# Side-chain swaps in a minibinder against an RbsD/FucU protein

The target is an RbsD or FucU transport protein from Microbacteriaceae.

Target sequence: MTLKNVHPLLSGELLLALDHLGHGDALVVVDRNYPAYTSGAPVVRLDSHSREAAEAILSVFPLDATGVPMLVMEAPSQPDRSAPTMRDVGAIARRIEGRDIEIVQLERHAFYDRAQSARLVILTRESEPYSDLIWIKGVVA

Starting binder: GPIMTERSALRDYKQELRRIRRKRERDLARAGGKSPAVEAQYDRDGKAASKQLMADLALAEWLRRQ

Every structure and binding outcome described here is a computed prediction, not a measurement.

## 1. E39M

The starting binder is the first reference, and its E39, on helix 2, makes no lasting contact with the target. What consequence is predicted for target engagement after E39M?

Result: Probably stronger engagement, and this candidate becomes the reference. M39 has no lasting contact either, although binder E6 gains a hydrogen bond to the backbone of target V68. The contacts do not explain how the swap brings this about.

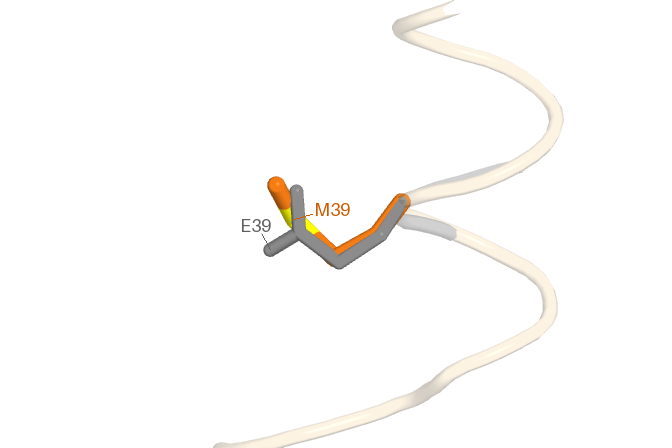
E39M, with no target residue near enough to draw; close-ups show the old side chain in gray, the new one in orange and target residues in blue. Here and below, any dashes link polar atoms that lie close in one sampled model; the text follows the consensus of the predictions, so the two can differ.

## 2. R7Y

Binder R7, on helix 1, forms a salt bridge with target E102. Is complex formation favoured or disfavoured by R7Y?

Result: Strongly disfavoured in the prediction, so R7 stays. The candidate cannot be placed reliably on the target. Uncharged tyrosine cannot replace the salt bridge, which may help anchor this end of the helix.

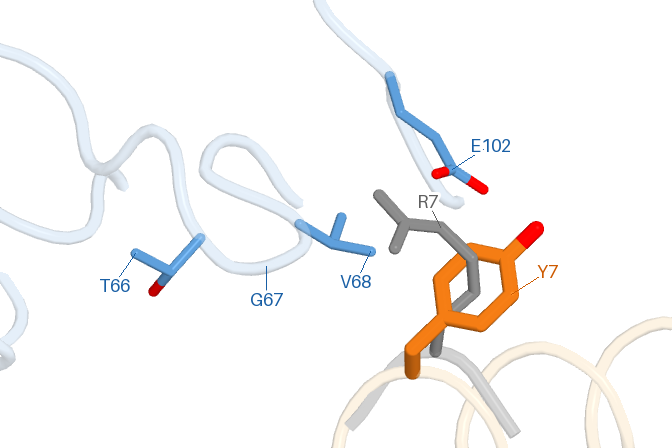
R7Y beside target T66, G67, V68 and E102.

## 3. L57G

Binder L57, on helix 2, only grazes target R114. Is binding better after L57G, or not?

Result: No, it is predicted to be far worse, and the reference stands. No dependable binding mode emerges. With so little contact to lose, the likelier cause is that flexible glycine destabilises the helix.

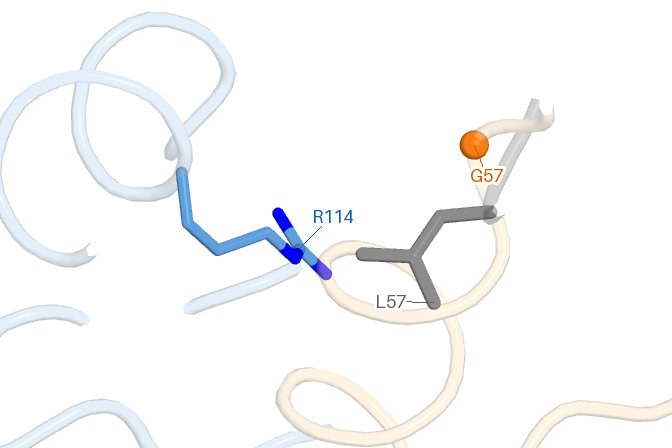
L57G near target R114.

## 4. K14I

Binder K14, on helix 1, lightly brushes target V104. In what direction, if any, would K14I move binding?

Result: Predicted binding stays about where it is, and K14 is kept. I14 rests against V104, and binder R21 gains contact with target R81. Isoleucine suits a nonpolar neighbour such as valine, but the added contact appears to be worth little here.

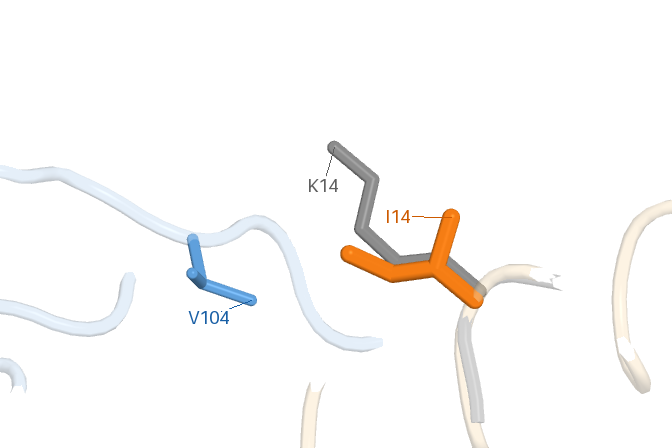
K14I next to target V104.

## 5. M54N

Binder M54, on helix 2, lies against target D113 and R114. What does M54N do to binding?

Result: It greatly weakens predicted binding and is dropped. The modelled complex becomes uncertain. Even charged residues have nonpolar stretches, and methionine probably covers these in a way that short, polar asparagine cannot.

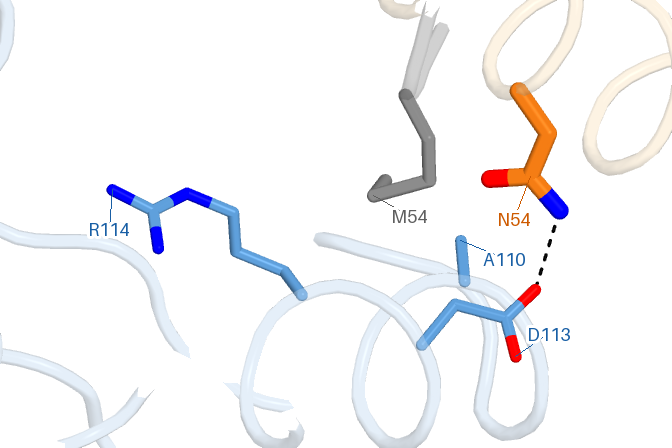
M54N with target A110, D113 and R114.

## 6. L57P

This candidate puts proline in place of binder L57, which just reaches target R114. How is L57P expected to affect engagement?

Result: Probably much weaker engagement, so leucine remains. The binder's position is unresolved. Proline, like glycine, disrupts helices, and both swaps suggest that L57 matters mainly for the binder's own structure.

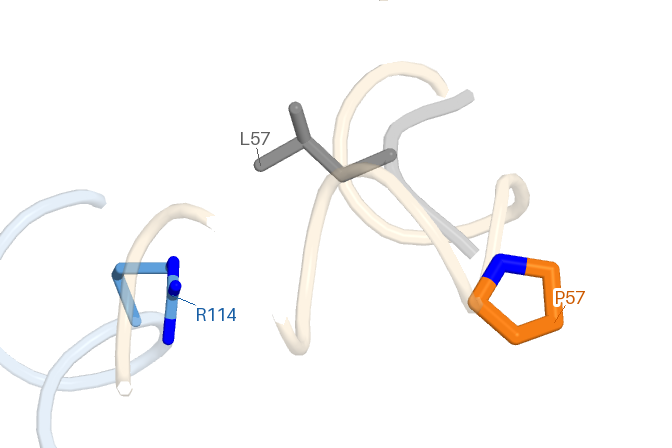
L57P near target R114.

## 7. Y13K

Binder Y13, on helix 1, sits against target L106 and A110 and hydrogen-bonds to the backbone of target E107. Does Y13K favour or disfavour complex formation?

Result: It heavily disfavours the computed complex, and Y13 is retained. No trustworthy arrangement is found. Lysine likely fails to replace the broad ring while bringing a charge onto a nonpolar patch.

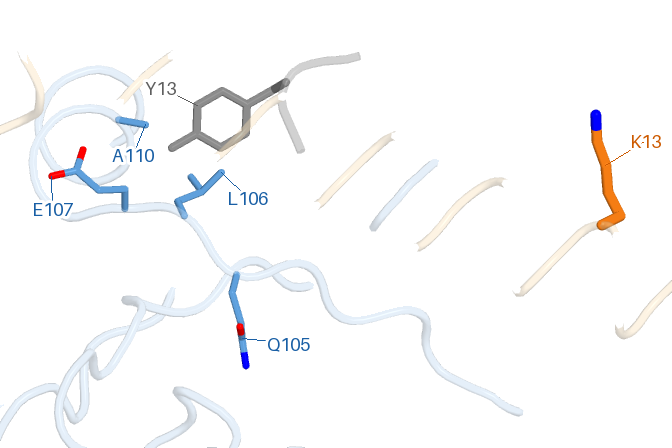
Y13K facing target Q105, L106, E107 and A110.

## 8. R21K

Binder R21, on helix 1, forms a salt bridge with target E74, close to the like-charged target R81. Does R21K make binding better, or not?

Result: No, modelled binding is much worse, and the reference is unchanged. The candidate has no clear placement. Since lysine keeps the charge, arginine's longer reach or its flat, hydrogen-bonding guanidinium group is probably what counts.

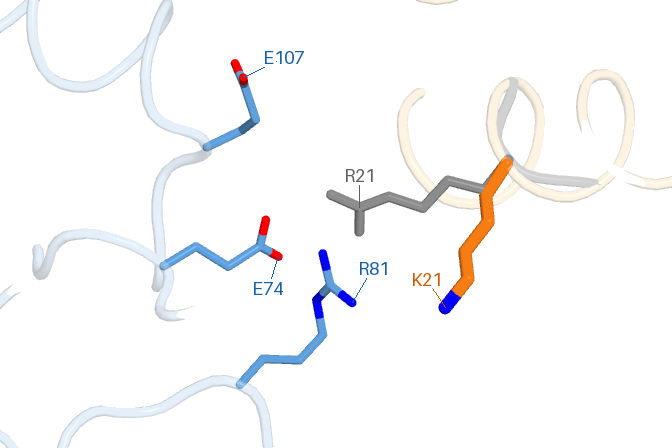
R21K among target E74, R81 and E107.

## 9. L53A

Binder L53, on helix 2, makes only glancing contact with target L106 and A110. Which way, if at all, would L53A move binding?

Result: Sharply downward in the prediction, so L53 stays. How the partners meet becomes unclear. The faint contacts hardly explain such a loss, but leucine may brace neighbouring binder side chains, where alanine would leave a gap.

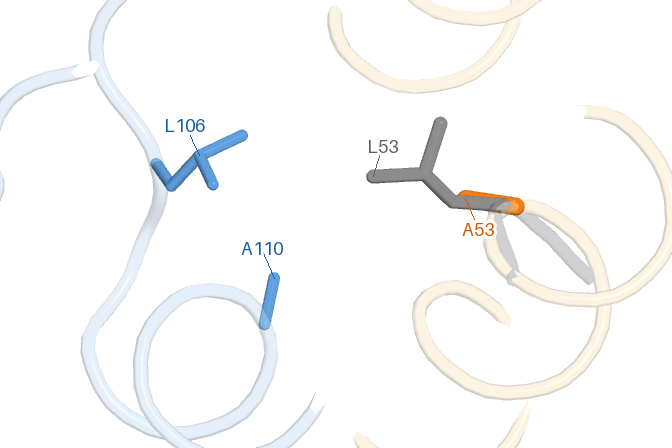
L53A beside target L106 and A110.

## 10. Y13M

Methionine now replaces binder Y13, which covers target L106 and A110 and bonds to the E107 backbone. What does Y13M do to binding?

Result: It severely weakens predicted binding and is not kept. No reliable complex is modelled. As neither lysine nor nonpolar methionine substitutes, the site seems to need tyrosine's ring, its hydrogen bond, or both.

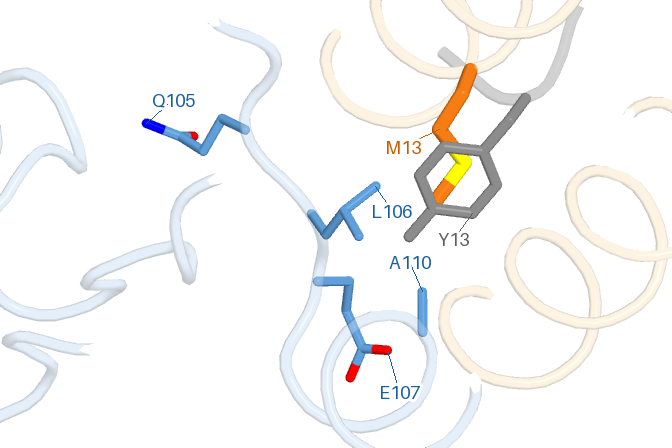
Y13M facing target Q105, L106, E107 and A110.

## 11. K47H

Binder K47, on helix 2, leans on target H109. What is the predicted consequence of K47H for engagement?

Result: Probably far weaker engagement, and the reference holds. The binding geometry is too uncertain to show new contacts. Histidine's rigid ring may fit poorly where a flexible lysine can lie along H109.

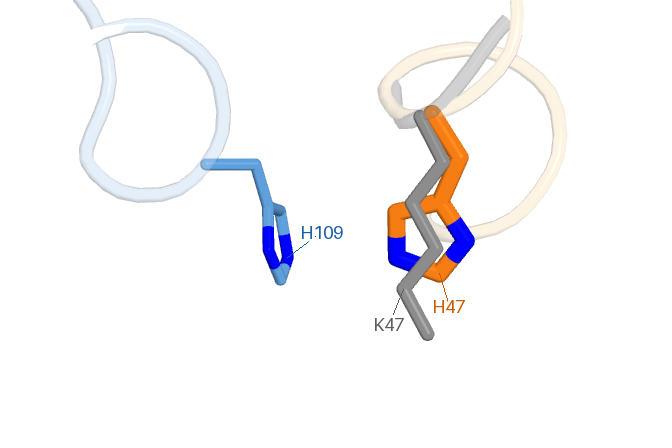
K47H next to target H109.

## 12. R21M

This swap removes the charge of binder R21, which pairs with target E74 but lies near positive target R81. Is complex formation favoured or disfavoured by R21M?

Result: Greatly disfavoured, as computed, so R21 remains. The binder finds no convincing position. Any relief of repulsion from R81 seems too small to compensate, and together with R21K this points to a specific need for arginine opposite E74.

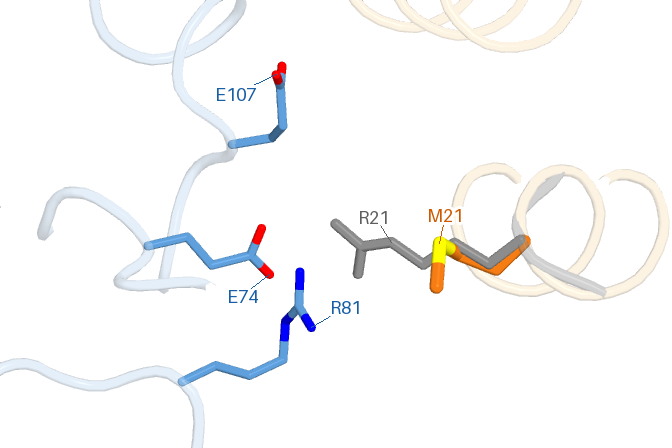
R21M among target E74, R81 and E107.

## 13. S50L

Binder S50, on helix 2, nestles against target A110 and hydrogen-bonds to target D113. Is binding better after S50L, or not?

Result: No, it is expected to be far worse, and serine is kept. The prediction gives no credible docked arrangement. Leucine's side chain cannot make the hydrogen bond and is probably too bulky so close to the target helix.

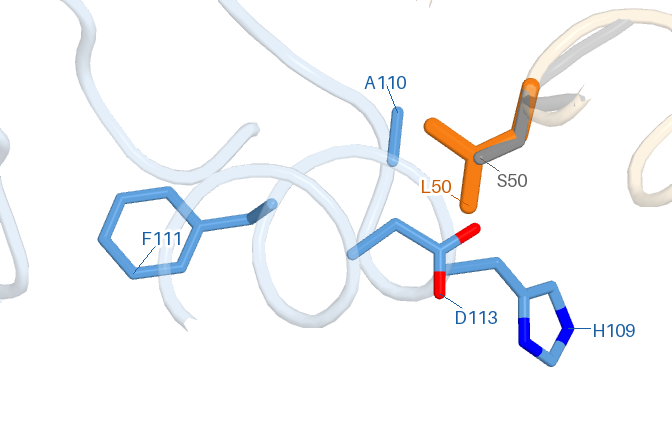
S50L with target H109, A110, F111 and D113.

## 14. L10Y

Binder L10, on helix 1, contacts a nonpolar patch formed by target V68, L71 and V104. In what direction, if any, would L10Y move binding?

Result: Steeply upward in the prediction, and this candidate, which also carries E39M, becomes the reference. Y10 keeps those contacts and extends to target L106, so the larger ring likely covers the patch more fully.

Elsewhere, binder R7 settles against target G67, binder L17 meets target E107, and binder D43 forms a salt bridge with target R108. Binder E6 loses its hydrogen bond to the V68 backbone.

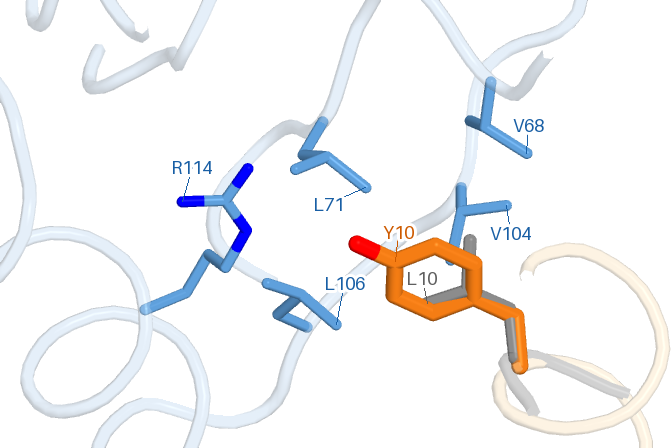
L10Y with target V68, L71, V104, L106 and R114.

## 15. G46L

Binder G46, on helix 2, scarcely reaches target E107 and H109. What does G46L do to binding?

Result: It strengthens predicted binding and joins the reference. L46 presses against both target residues, probably filling space that glycine leaves empty, and it may also steady the helix.

Binder E6 regains its bond to the backbone of target V68. Binder L17 loses contact with E107, and binder S50 loses a hydrogen bond to the H109 backbone.

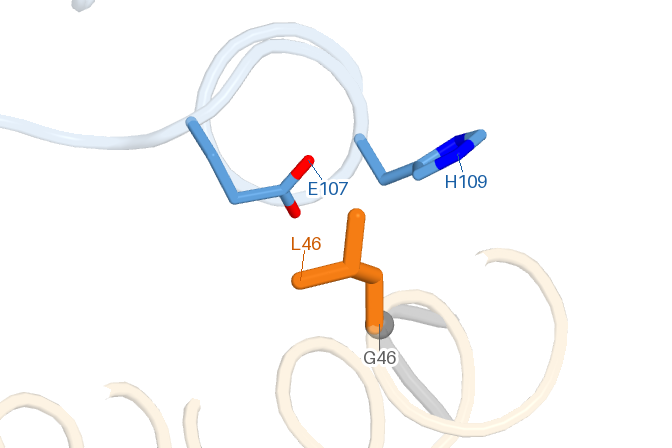
G46L beside target E107 and H109.

## 16. K47T

Binder K47 still rests on target H109, now alongside binder L46. What consequence is expected for engagement after K47T?

Result: Probably little change, so K47 is retained. The binder is modelled in a different orientation, with T47 against target V104. Lysine therefore seems not to be indispensable, but the altered orientation and newer reference prevent a clean comparison with K47H.

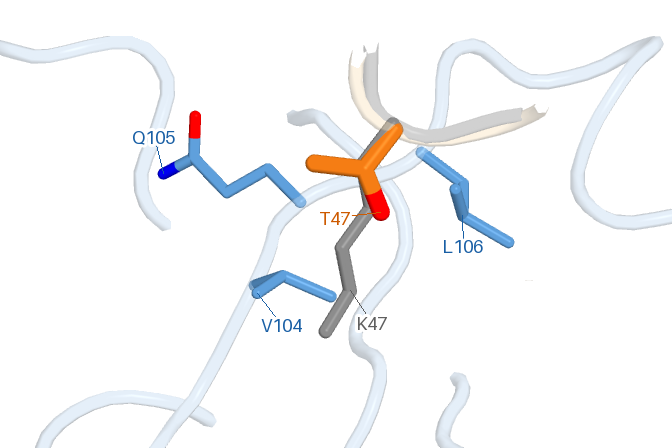
K47T with target V104, Q105 and L106.

## What does this target want from a binder?

The best design carries E39M, L10Y and G46L. It is predicted to bind far better than the starting binder, with a confidently modelled interface.

Final binder: GPIMTERSAYRDYKQELRRIRRKRERDLARAGGKSPAVMAQYDRDLKAASKQLMADLALAEWLRRQ

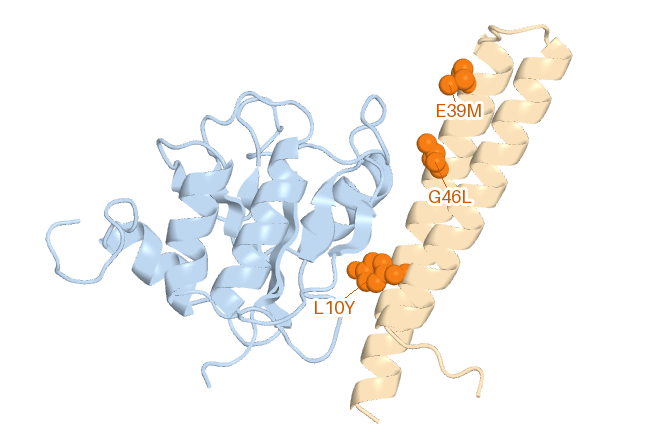
The whole final complex, with the target in pale blue, the binder in pale orange and the side chains changed from the start as orange spheres.

On binder helix 1, the predictions favour tyrosines at positions 10 and 13. Together they cover the nonpolar surface of target V68, L71, V104, L106 and A110, and Y13 adds a hydrogen bond to the target E107 backbone. Arginines at binder positions 7 and 21 flank them, pairing with target E102 and E74 respectively.

On helix 2, they favour side chains sized to the space along the target helix: leucine at 46 against target E107 and H109, small polar serine at 50 beside target A110 and D113, and methionine at 54 across target D113 and R114. Binder D43 and K51 form salt bridges with target R108 and D113, though no swap tests them. Methionine at binder position 39 is preferred to glutamate for reasons that remain unclear.

The predictions argue against replacing binder R7, Y13 or R21, even with a residue of the same charge in the case of R21. They also disfavour histidine at 47, bulk at 50, a short polar residue at 54, trimming L53 and helix breakers at 57. Those last two positions show that a residue with little target contact is not necessarily free to change.